Substitutions in a minibinder against thrombospondin type-1 domain-containing protein 7B

The target is a TSP type-1 domain of mouse thrombospondin type-1 domain-containing protein 7B.

Target sequence: SYRWKPQKWSSCILVPESIRQGRTGTSEACGKGLQTRAVSCISDDNQSAEMTECLKQMNGMPPLVQECTIPCR

Starting binder sequence: NRTRKILIKHFKNFKIMIKGLREVAKELGDEDKEEELEDLLDKVEDIIDELDDDDDFEKHFDQKVKKYKNDLKNIGKEIQELMEELHEAIKKLQ

Folding the sequences together gives this model.
Amino acid sequence: SYRWKPQKWSSCILVPESIRQGRTGTSEACGKGLQTRAVSCISDDNQSAEMTECLKQMNGMPPLVQECTIPCR
Amino acid sequence: NRTRKILIKHFKNFKIMIKGLREVAKELGDEDKEEELEDLLDKVEDIIDELDDDDDFEKHFDQKVKKYKNDLKNIGKEIQELMEELHEAIKKLQ
Repeated sequence: SYRWKPQKWSSCILVPESIRQGRTGTSEACGKGLQTRAVSCISDDNQSAEMTECLKQMNGMPPLVQECTIPCR
Repeated sequence: NRTRKILIKHFKNFKIMIKGLREVAKELGDEDKEEELEDLLDKVEDIIDELDDDDDFEKHFDQKVKKYKNDLKNIGKEIQELMEELHEAIKKLQ
């Protein structure tokens, strides 16, 4: 059988106000944002597989986009 | 500049997914979905090119970040919908 293998989430893209607060090199930029990743299809023995095989079942597809939050200090 | 590069990476994630889904549509012989995915791929590639060429990103930083964040939301939703549609198309062939 086959399963989705998610790649690492790319960096959180913060809302404009949070990004602006961090533009001066302060690492305290914070708030809500978005992040994305790609996913691939692999077989039970961890070999690359055609995406069609994973699309036959939509159960357990990892999200491609999610909200992310950097805590404010 | 760092934010611009991060945005490009996010749209490249979508490019990977769209290319994969286009191959699925091609395999199924679904020309309408293949065309939709090609159009979506062109849209994403145009955004990446825009970001690469944008010498004025910092001058309009807040507006551009808001715009591209909305593009990520909207295109991500389109990809999800196309994945669901291709799943349903595969089910009908089985």

All structures and effects on binding described here are computed predictions, not measurements.

Does N13E, in the binder's first helix, leave binding intact? No, it severely impairs predicted binding. Binder Asn13 hydrogen-bonds to target Ser10 and Thr36 and rests against Arg37. The glutamate variant cannot be placed reliably on the target, so its contacts are unknown. Asparagine's ability to donate hydrogen bonds may be what is missing, and Asn13 stays.

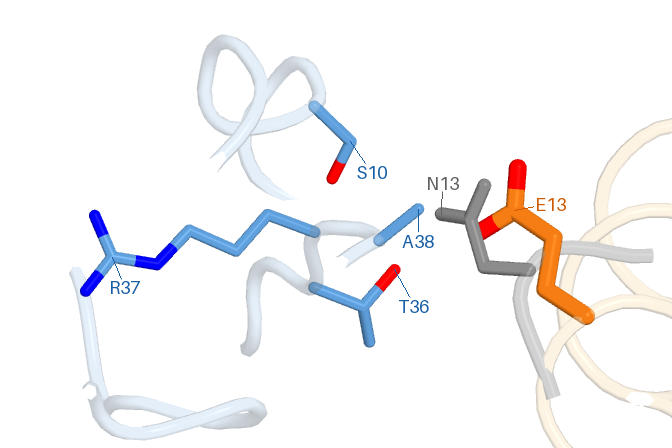
N13E beside target Ser10, Thr36 and Arg37, with the old side chain gray, the new one orange and target residues blue. These views use one predicted model apiece and draw its polar contacts as dashes; the discussion ignores those that don't recur across predictions.

Is binding stronger or weaker with F14S, one position along? Weaker, in the prediction. Binder Phe14 lies against target Thr36 and Val65, whereas serine finds no lasting contact. The small polar side chain probably leaves this patch uncovered, and the substitution is dropped.

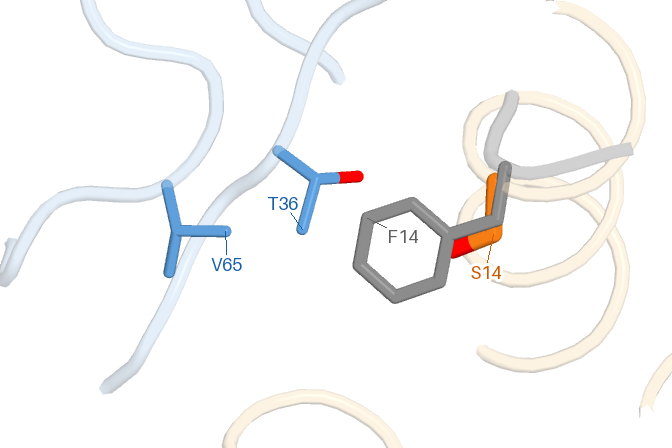
F14S with target Thr36 and Val65.

Does H10N, also in the first helix, tend to improve or spoil binding? It is predicted to spoil it. Binder His10 touches target Ser10, Ile13, Gln35 and Thr36, and hydrogen-bonds to Thr36 and the Ser11 backbone. Asparagine bonds to Ser10 and Thr36 but no longer reaches Ile13 or Gln35, suggesting that polar bonds cannot make up for lost packing here. His10 remains.

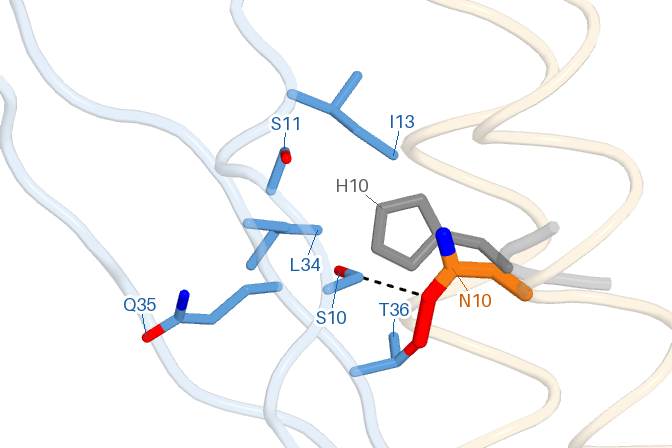
H10N with target Ser10, Ile13, Gln35 and Thr36.

Do T3D and K69H together make the binder stick better? Yes, predicted binding improves, and both enter the working design. Binder residue 3 only grazes target Ile13, before and after. In the third helix, binder Lys69 touches just target Leu34, while histidine also meets Ile13, Leu14 and Val15 and hydrogen-bonds to the backbone there. That broader fit is a plausible cause, but this round does not separate the substitutions.

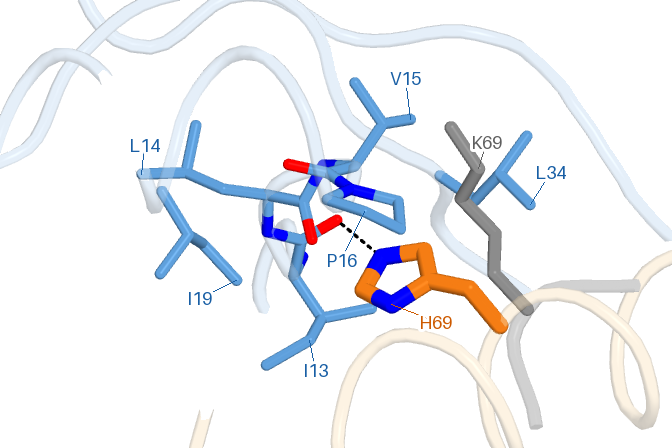
K69H with target Ile13, Leu14, Val15 and Leu34.

Is the F61Y variant a poorer binder than the working design? No, it is modelled as equivalent. Either ring at this third-helix position sits against target Ile19 and Arg23, and the added hydroxyl gains no hydrogen bond to the target. Binder Phe61 is retained.

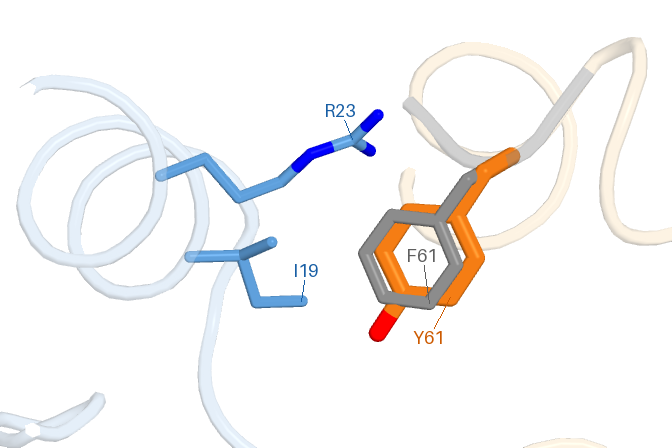
F61Y with target Ile19 and Arg23.

Would E27K with H87Q help or hurt the interaction? Neither, according to the prediction. In the first helix, binder residue 27 trades a hydrogen bond to target Thr52 for a salt bridge with Glu50. In the third, glutamine preserves histidine's bond to the target Leu55 backbone and its contact with Met58. These look like even exchanges, and neither is carried forward.

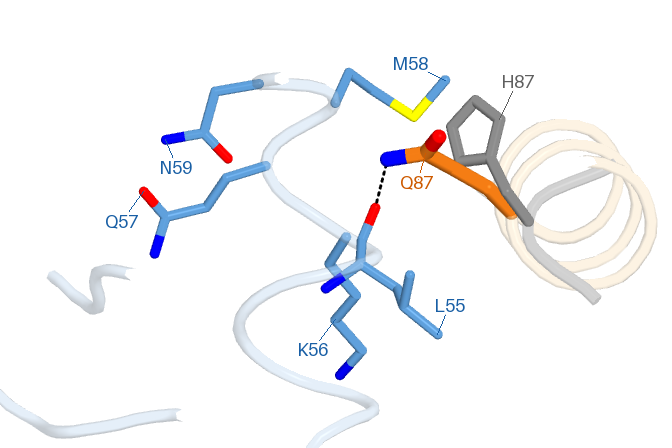
H87Q with target Leu55 and Met58.

Does V65M, in the third helix, leave binding intact? Yes, and it slightly improves predicted binding. Binder Val65 touches target Ile19, while the longer methionine spans both Ile19 and Ile13. The extra hydrophobic contact may explain the small gain, and V65M joins the working design.

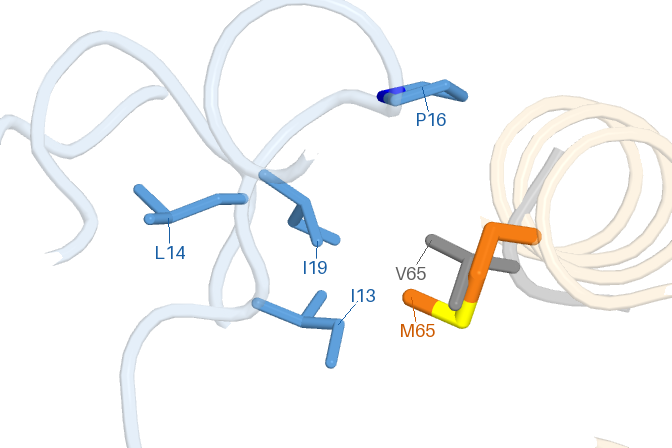
V65M with target Ile13 and Ile19.

Stronger or weaker: which describes binding after L7V? Neither, as the computed binding is about equal. Binder Leu7, in the first helix, leans on target Ile13, which the shorter valine hardly reaches. A new salt bridge from binder Asp3 to target Arg23 may offset the loss. Leu7 stays.

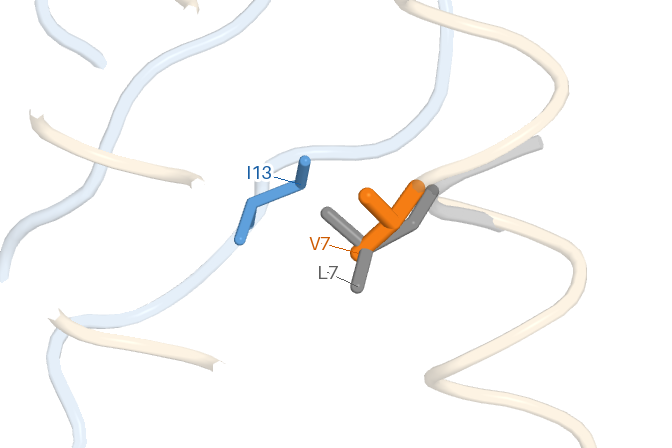
L7V with target Ile13.

Is M17Y, midway along the first helix, likely to improve or spoil binding? It is predicted to spoil it badly and is discarded. Binder Met17 nestles against target Ala38, Val39 and Leu64. Tyrosine keeps these, adds Met51 and Met61, and hydrogen-bonds to the Val39 backbone. However, binder Ile6, Leu7 and His10 lose contacts with target Ser11, Ile13 and Ser10, respectively. The rigid ring may shift the helix, gaining locally at a cost elsewhere.

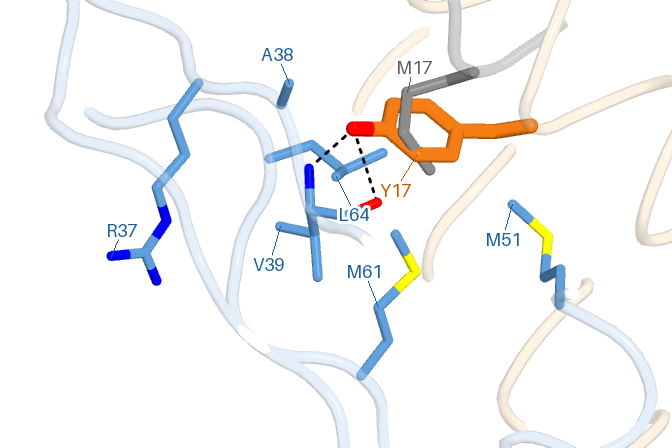
M17Y with target Ala38, Val39, Met51, Met61 and Leu64.

Does combining M65A and H69N make the binder stick better? No, predicted binding stays roughly where it was. Binder Ala65 loses methionine's contact with target Ile13 and only brushes Pro16 and Ile19. Binder Asn69 gives up target Leu34 but keeps Val15, meets Pro16 and bonds to the Leu14 backbone. Gains and losses may cancel, and the pair is not adopted.

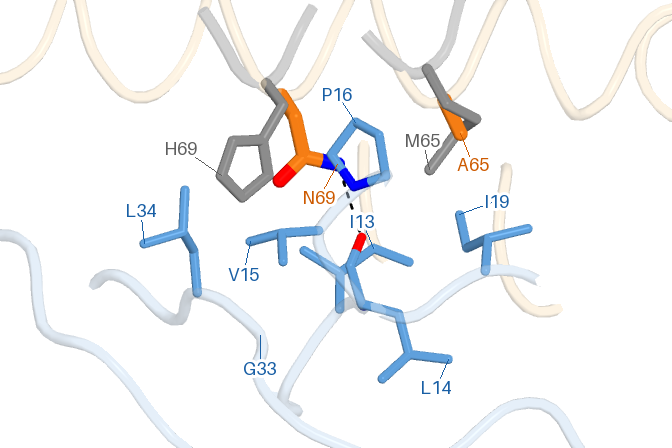
M65A and H69N with target Ile13, Leu14, Val15, Pro16, Ile19 and Leu34.

Does M17A give a poorer binder than the working design? No, an equivalent one is predicted. Alanine leaves target Ala38 and Val39 but touches Met61 and Leu64, while binder Asn13 and Leu21 pick up contacts nearby. Neighbours seem able to compensate for a small residue here. The working design keeps Met17.

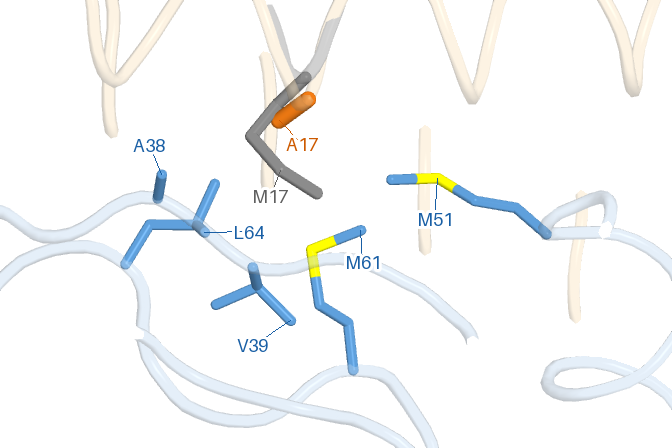
M17A with target Ala38, Val39, Met61 and Leu64.

Would D3Y, near the binder's N-terminus, help or hurt? Neither, really, in the model. Binder Asp3 now touches target Ile13, and tyrosine extends to Ile19 too. Extra contact at this end of the helix appears to count for little, and Asp3 remains.

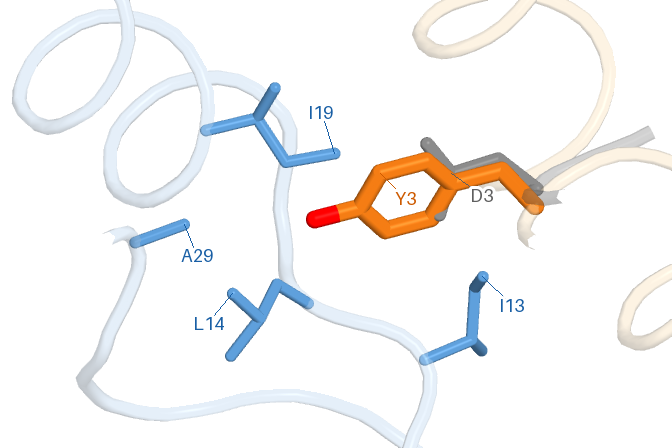
D3Y with target Ile13 and Ile19.

Do M17H and M83H together leave binding intact? No, predicted binding is greatly impaired, and both are dropped. Binder His17 bonds to the target Val39 backbone but loses Ala38. Binder His83, in the third helix, retains methionine's contacts with target Trp4, Leu55 and Met61 and adds a bond to the Met61 backbone. Binder residues 6, 7 and 10 lose the same contacts as with M17Y. Polar rings may fit these hydrophobic surroundings poorly, though neither substitution can be blamed alone.

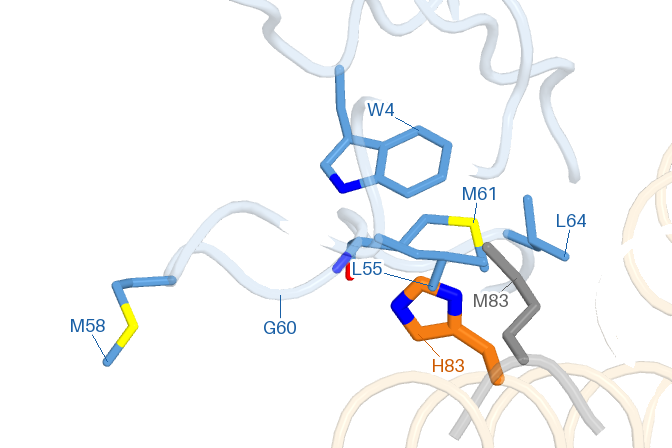
M83H with target Trp4, Leu55 and Met61.

Is binding stronger or weaker with H10M? Stronger, by prediction, and the substitution is kept. Methionine gives up histidine's contacts with target Ser10 and Ser11, retains Ile13, Gln35 and Thr36, and adds Leu34, while its backbone hydrogen-bonds to Thr36. Binder Asp62 also gains a salt bridge to target Arg23. Taken with the H10N round, this suggests that reach and nonpolar packing matter more here than side-chain hydrogen bonds.

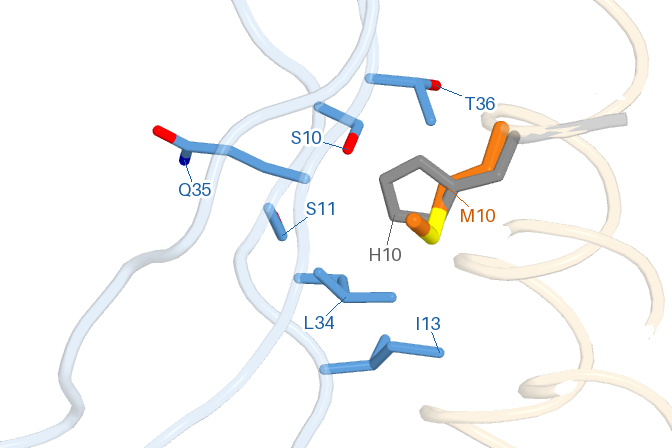
H10M with target Ile13, Leu34, Gln35 and Thr36.

The best design overall carries T3D, H10M, V65M and K69H. Its interface is modelled with confidence, and it is predicted to bind far better than the starting binder.

Final sequence: NRDRKILIKMFKNFKIMIKGLREVAKELGDEDKEEELEDLLDKVEDIIDELDDDDDFEKHFDQKMKKYHNDLKNIGKEIQELMEELHEAIKKLQ

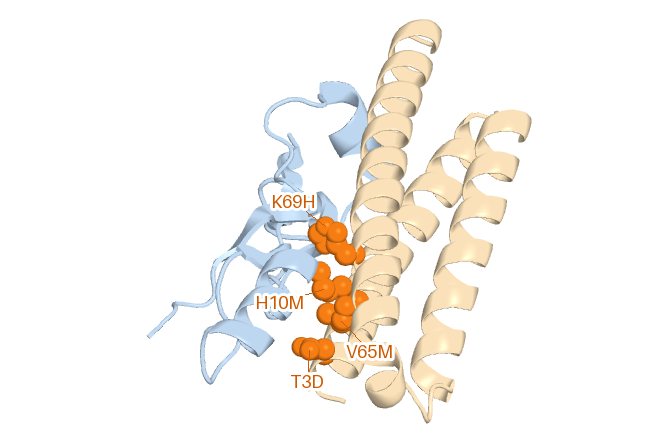
The final complex, with the target pale blue, the binder pale orange and side chains that differ from the start as orange spheres.

The predictions favor an interface carried by the binder's first and third helices. In the first, they favor methionine at position 10 against target Ile13 and Leu34, asparagine at 13 bonding to target Thr36, and a large hydrophobic residue at 14 over target Val65. Binder position 17 accepts methionine or alanine. In the third helix, methionine at 65 helps slightly, and histidine at 69 is favored alongside Asp3, although alanine at 65 with asparagine at 69 does about as well. Binder positions 3, 7, 27, 61 and 87 tolerate the alternatives tried.

The predictions argue against glutamate at binder position 13, short polar residues at 10 or 14, tyrosine at 17, and paired histidines at 17 and 83, even where these bring new hydrogen bonds.